Changing a nanobody against a Massilia DUF4326 protein

The target is a DUF4326 domain-containing protein from Massilia.

Target sequence: MTSTTTPQRVQLSRKKGWRMPPNTISVARPGKWGNPFSVLPELAPGTPAGRYIAMPTVEEAVAAYRLWLQIDPAGQQVAQQAHASLRGHDLACWCRPGTPCHAQVLIDLVNA

Starting nanobody sequence: DVQLVESGGGLVQPGGSLRLSCVASGFHMMFYIMGWVRQAPGKGLEWVSDIDPILNTEYADSVKGRFAISRDNAKNTLYLQMNRLKPEDTAVYYCARHSPAIGIDDDPDGLIAGQGTQVTVSS

All structures and binding outcomes here are computed predictions, not measurements.

Would the Gly26→Lys/Asp52→Glu/Ile102→Glu mutant hurt the binder's grip on the target?

Prediction: Yes, it would weaken binding, so the starting sequence remains the working design. Binder Glu102 hydrogen-bonds to target Tyr52 and the Gly31 backbone, whereas isoleucine only grazed the target. However, binder Lys26 adds nothing, Glu52 makes no lasting contact, and Ile54 comes off target Ala54. The new bonds may not repay the cost of drawing a charged group out of water.

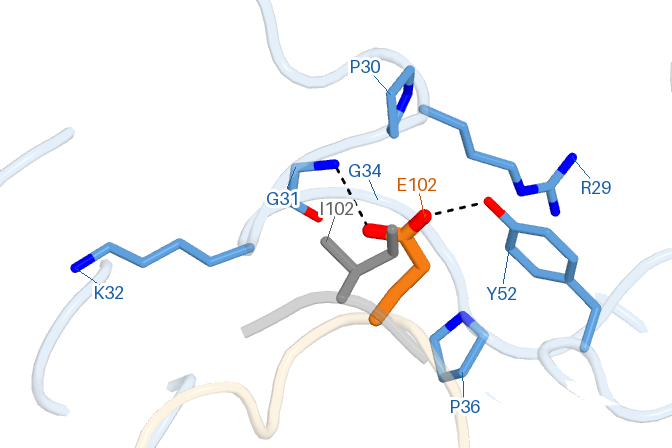
Ile102→Glu near target Gly31 and Tyr52, with the old side chain gray, the new one orange and target residues blue. In every panel, a dashed line is a polar contact in that particular model; the text follows the consensus of the predictions, so the two can differ.

Is the Tyr32→Lys/Ile102→Trp mutant an improvement over the working design?

Prediction: No, it is a large step backward, with no reliable bound position. Binder Tyr32 hydrogen-bonds to target Trp68 and Asp72 and rests against the latter. Lysine probably cannot reproduce that geometry despite its complementary charge, though the bulky tryptophan may also interfere.

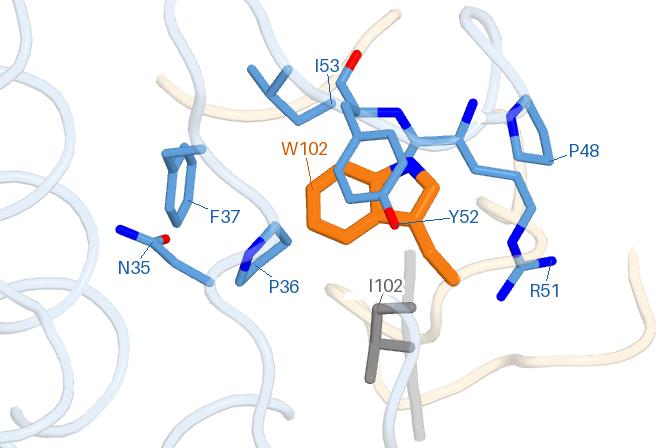
Ile102→Trp laid onto the working design's pose, near target Pro36, Arg51 and Tyr52.

Does the Pro53→Trp/Ile54→Thr mutant hold on to the target more tightly?

Prediction: Seemingly not; its grip loosens greatly and its placement becomes uncertain. In the working design, binder Pro53 sits against target Ile53, and binder Ile54 against target Ala54 and Pro56. This nonpolar stretch of target loop may suit neither a much larger ring nor a smaller, polar threonine.

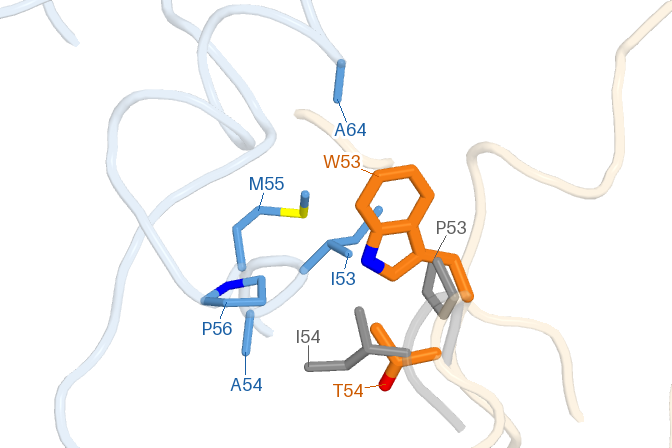
Pro53→Trp/Ile54→Thr beside target Ile53, Ala54, Met55 and Pro56.

How would you characterise the impact of Ile33→Asn/Ile102→Pro on the bound state?

Prediction: The bound state is stabilised, and this becomes the working design. Binder Ile102 only brushed target Lys32 and Gly34, but proline settles against target Arg51 and Tyr52. Binder Ile104 gains target Pro36, binder Ala101 loses target Arg51, and Asn33 touches as lightly as its predecessor. Proline may stiffen the binder loop in a useful shape, although either change could contribute.

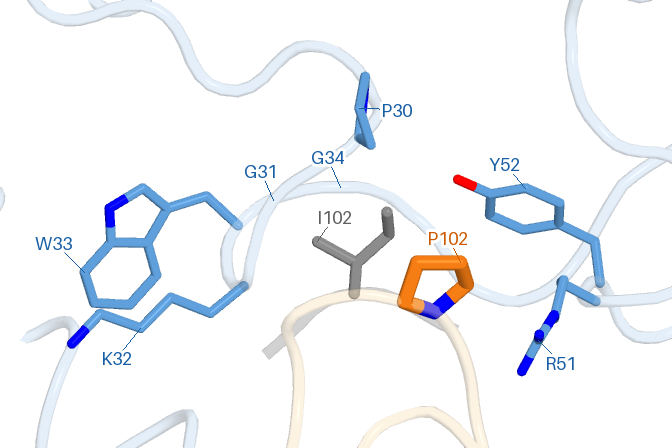
Ile102→Pro among target Lys32, Gly34, Arg51 and Tyr52.

If Pro100→Ser/Pro102→Leu were made, would binding to the target suffer?

Prediction: Yes, binding would suffer. Serine gives up the contact of binder Pro100 with target Trp68. Leu102 leaves target Arg51 and Tyr52 for Pro36 and Trp68, while binder Ile104 loses target Pro36. Removing both prolines may leave the loop too flexible.

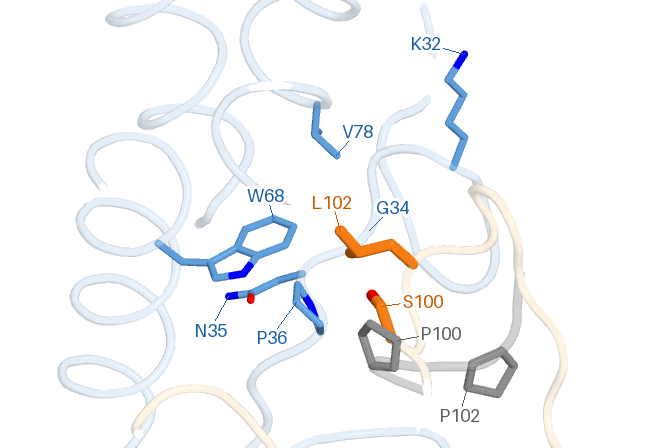
Pro100→Ser/Pro102→Leu near target Pro36 and Trp68, with the earlier binder laid onto the new pose.

Does binding get worse or better with the Tyr32→Asn/Asn33→Trp/Ile104→Tyr mutant?

Prediction: Much worse, most likely, and no convincing complex emerges. Asparagine may be too short to inherit the hydrogen bonds of binder Tyr32. Larger rings also replace the lightly engaged Asn33 and Ile104, which lies against target Pro36 and Trp68, so crowding is another possible cause.

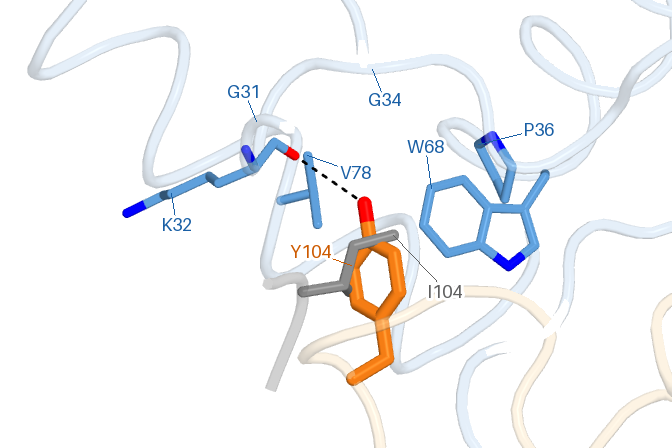
Ile104→Tyr near target Lys32, Pro36 and Trp68.

Would the Met30→Ile/Ile54→Glu mutant hurt the binder's grip?

Prediction: Yes, it would weaken binding severely, leaving no dependable pose. Binder Met30 only skims target Leu67, whereas binder Ile54 rests on target Ala54 and Pro56. Placing a charge against those nonpolar residues seems the likelier problem.

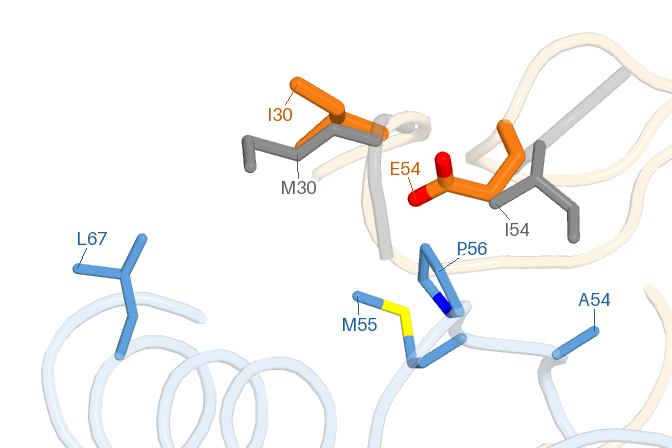
Met30→Ile/Ile54→Glu with target Ala54, Pro56 and Leu67.

Is the Phe31→Leu/Asp109→Trp mutant an improvement over the working design?

Prediction: No, it is on par, and is not carried forward. Binder Phe31 lies against target Phe37, Leu67, Trp68, Ile71 and Asp72; leucine keeps only Phe37 and Trp68. Binder His28 loses its backbone hydrogen bond to target Asp72, and Trp109 finds no steady partner. New packing by binder Tyr32, Asn33 and Pro102, on target Trp68, Ile53 and Gly50 respectively, may compensate.

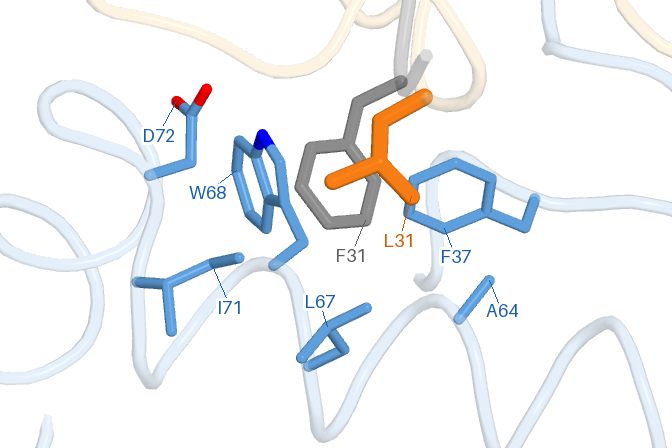
Phe31→Leu among target Phe37, Leu67, Trp68, Ile71 and Asp72.

Does the His28→Phe/Pro100→Leu mutant hold on more tightly?

Prediction: Seemingly yes, and both changes are kept. Binder Phe28 retains histidine's contact with target Ile71 and the backbone hydrogen bond to Asp72, and now also leans on Asp72. Binder Leu100 keeps target Trp68 and reaches Ile53. Binder Asn33 and Ile104 pick up target Ile53 and Lys32, respectively. Fuller packing plausibly explains the gain, but neither change can be credited alone.

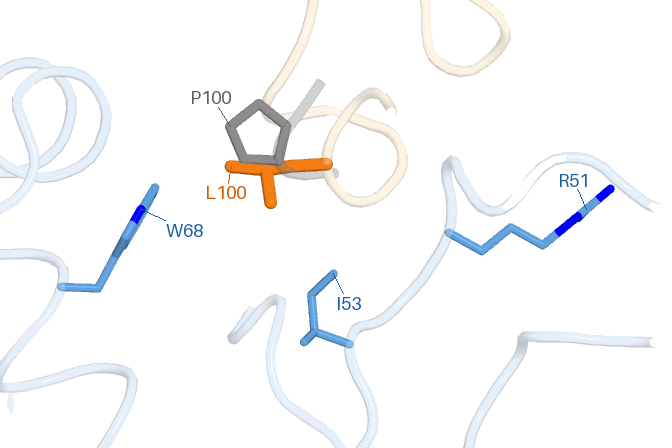
Pro100→Leu beside target Arg51, Ile53 and Trp68.

What impact does Asn33→Leu/Asp50→Trp/Ala101→Val have on the bound state?

Prediction: The bound state is destabilised, and the binder shifts. Binder residue 33 moves from target Ile53 to Pro48, previously unengaged residue 50 meets target Gly46, and residue 101 trades target Pro36 and Tyr52 for Lys32, Trp68 and Val78. Other contacts appear too, but binder Ile104 loses target Lys32 and Pro36. The added bulk seems to force a poorer fit.

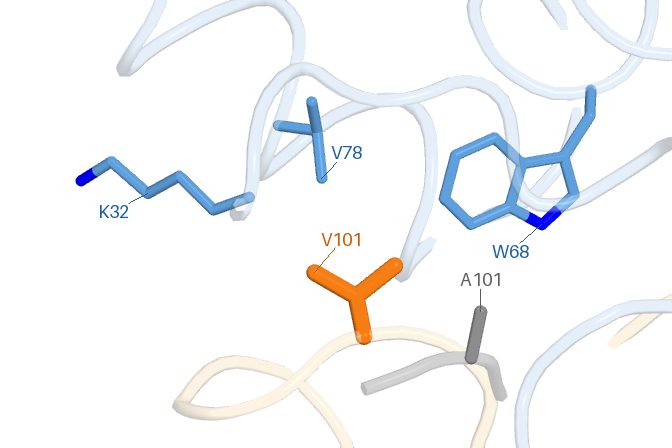
Ala101→Val near target Lys32, Trp68 and Val78, with the earlier binder laid onto the new pose.

If Pro53→Leu/Pro108→Asn were made, would binding suffer?

Prediction: Yes, it would suffer badly. Binder Leu53 keeps target Ile53 and adds Phe37, while position 108 has no stable contact before or after. The contacts do not explain the loss; either proline may help maintain the binder's own shape.

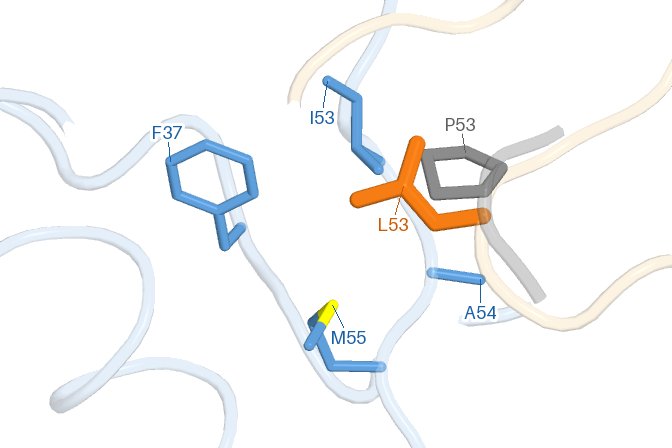
Pro53→Leu beside target Phe37 and Ile53.

Can you tell whether binding gets worse or better with Leu100→Val/Pro108→Leu?

Prediction: Worse, most likely. Binder Leu100 spans target Ile53 and Trp68, but valine, apparently too short, only grazes Pro36, Arg51 and Ile53. Binder Asn33 also loses target Ile53. Position 108 stays unengaged, though losing its proline could matter indirectly.

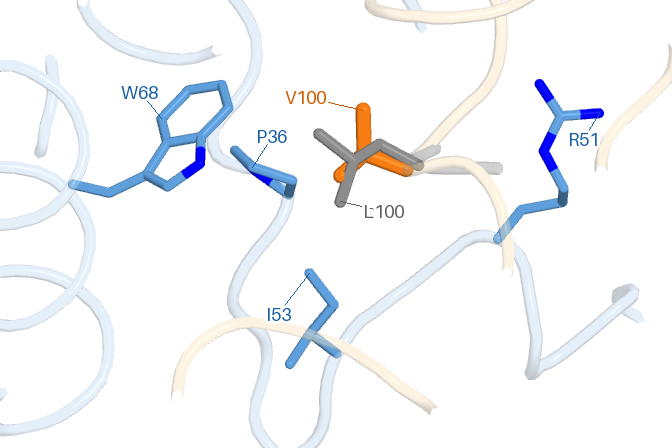
Leu100→Val among target Pro36, Arg51, Ile53 and Trp68.

Would the Asp52→Val/Ala101→Pro/Asp105→Glu mutant hurt the binder's grip?

Prediction: No, it would improve it, and all three changes join the working design. Binder Pro101 keeps alanine's contacts with target Pro36 and Tyr52 and adds Arg51. Binder Asn33 now hydrogen-bonds to the target Tyr52 backbone, although it and Leu100 leave target Ile53. A stiffer loop may help, but indirect effects of binder Val52 and Glu105, which make no consistent contact, cannot be excluded.

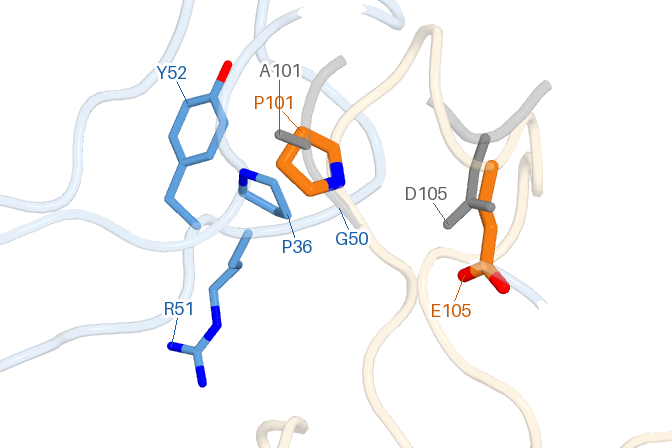
Ala101→Pro/Asp105→Glu with target Pro36, Arg51 and Tyr52.

Is the Phe28→Ser/Ile104→Met mutant an improvement over the working design?

Prediction: No, it is a major step backward. Binder Ser28 preserves the backbone hydrogen bond but loses the ring's packing against target Ile71, Asp72 and Pro73. Binder Met104 keeps target Pro36 and loses Lys32 and Trp68. Thinner packing at both sites probably accounts for the drop.

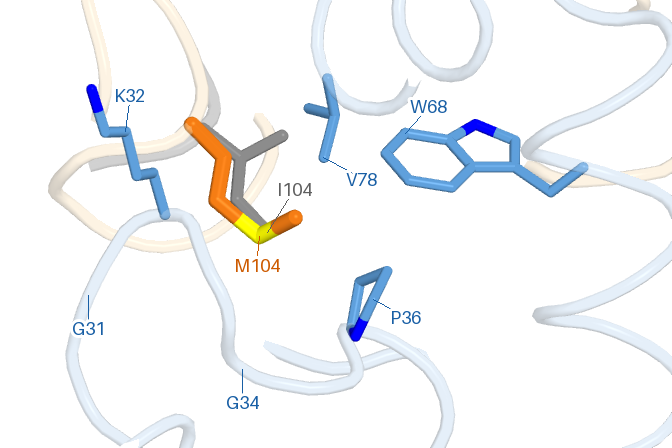
Ile104→Met near target Lys32, Pro36 and Trp68.

Does the Tyr32→Leu/Leu100→Trp mutant hold on more tightly?

Prediction: Seemingly not; its grip loosens sharply, and it cannot be placed with confidence. A leucine side chain cannot form the hydrogen bonds from binder Tyr32 to target Trp68 and Asp72. Tryptophan may also be too large for the space that binder Leu100 fills beside target Trp68.

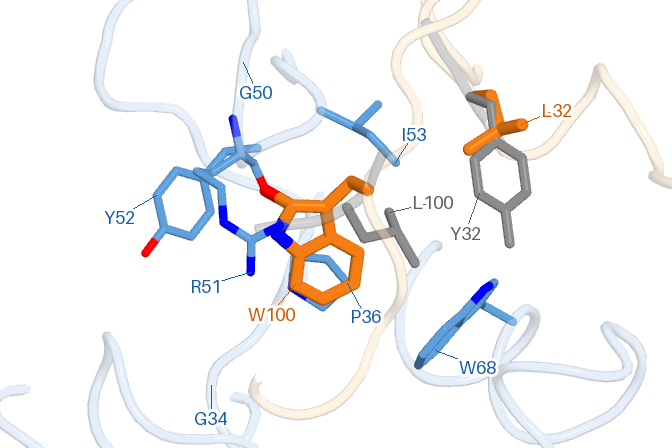
Tyr32→Leu/Leu100→Trp with target Pro36, Tyr52, Ile53 and Trp68.

How does Tyr32→Lys/Asp50→Glu affect the bound state?

Prediction: It is strongly destabilised, with no well-defined arrangement. Binder Asp50 has no regular partner on the target, so suspicion falls mainly on losing the ring and hydroxyl that binder Tyr32 presents to target Asp72 and Trp68.

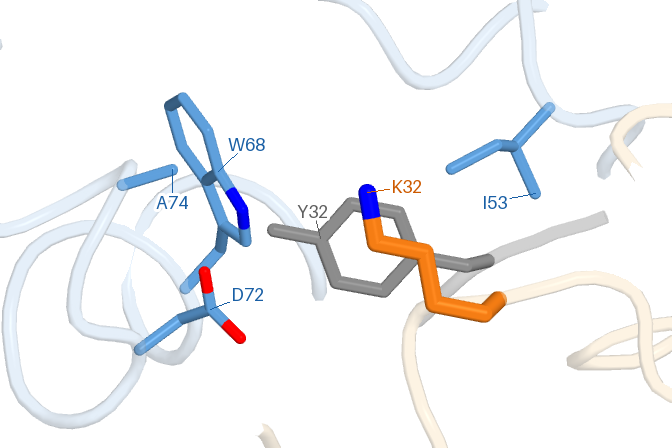
Tyr32→Lys beside target Trp68 and Asp72.

If Leu100→Phe/Pro108→Ala were made, would binding suffer?

Prediction: Yes, greatly. Binder Phe100 keeps target Trp68 and adds Pro36 and Ile53, and Ala108 brushes target Arg51. Meanwhile, binder Asn33 exchanges its hydrogen bond to target Tyr52 for packing on Ile53. That lost bond, or the missing proline, may outweigh the extra contact.

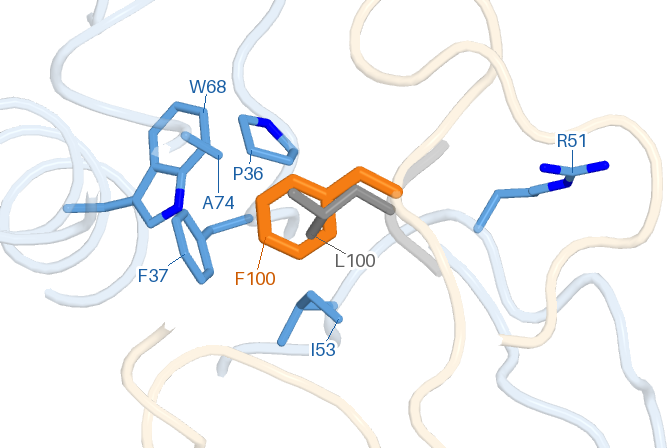
Leu100→Phe among target Pro36, Ile53 and Trp68.

Does binding get worse or better with the Phe27→Lys/Phe31→Leu mutant?

Prediction: Far worse, most likely, with no trustworthy pose. Binder Phe27 only skims target Asp72 and Pro73, while Phe31 nestles between target Phe37 and the helix carrying Trp68. Leu31 was tolerated earlier, which hints that Phe27 supports the binder's own loop, but the surrounding sequence has since changed.

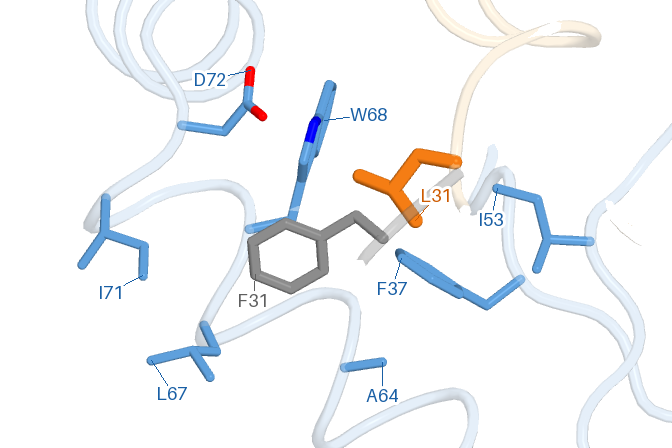
Phe31→Leu with target Phe37, Leu67, Trp68 and Ile71.

The best design overall carries His28→Phe/Ile33→Asn/Asp52→Val/Pro100→Leu/Ala101→Pro/Ile102→Pro/Asp105→Glu. It is predicted to bind far better than the start, with a confidently modelled interface.

Final sequence: DVQLVESGGGLVQPGGSLRLSCVASGFFMMFYNMGWVRQAPGKGLEWVSDIVPILNTEYADSVKGRFAISRDNAKNTLYLQMNRLKPEDTAVYYCARHSLPPGIEDDPDGLIAGQGTQVTVSS

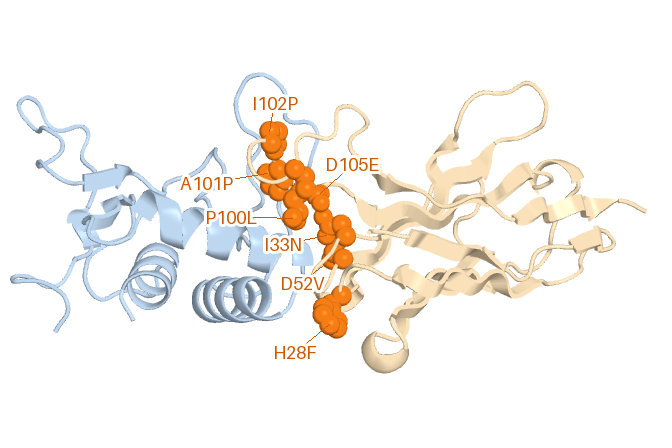
The whole final complex, with the target pale blue, the binder pale orange and side chains that differ from the start as orange spheres.

The predictions favor a binder that covers the target's helical surface around Trp68 and the adjoining Asp72 with aromatic side chains. Binder Phe28 lies on target Ile71, Asp72 and Pro73, binder Phe31 bridges target Phe37 and the helix, and binder Tyr32 hydrogen-bonds to target Trp68 and Asp72. Every mutant lacking that tyrosine loses a reliable pose, although each carries other changes too.

Toward the target's loops, the predictions favor compact or medium-sized nonpolar side chains: binder Pro53 on target Ile53, Ile54 on target Met55 and Pro56, Pro101 on target Pro36, Arg51 and Tyr52, and Ile104 on target Lys32, Pro36 and nearby Trp68. Binder Leu100 also rests on Trp68, and the small, polar Asn33 bonds to the target Tyr52 backbone.

With the caution that no change is tested alone, the predictions argue against charge at binder positions 27, 32, 54 and 102, large aromatic rings at 33, 53, 100 and 104, and replacing the prolines at 53, 102 and 108. Extra contacts are no guarantee of better predicted binding, especially when they displace existing ones.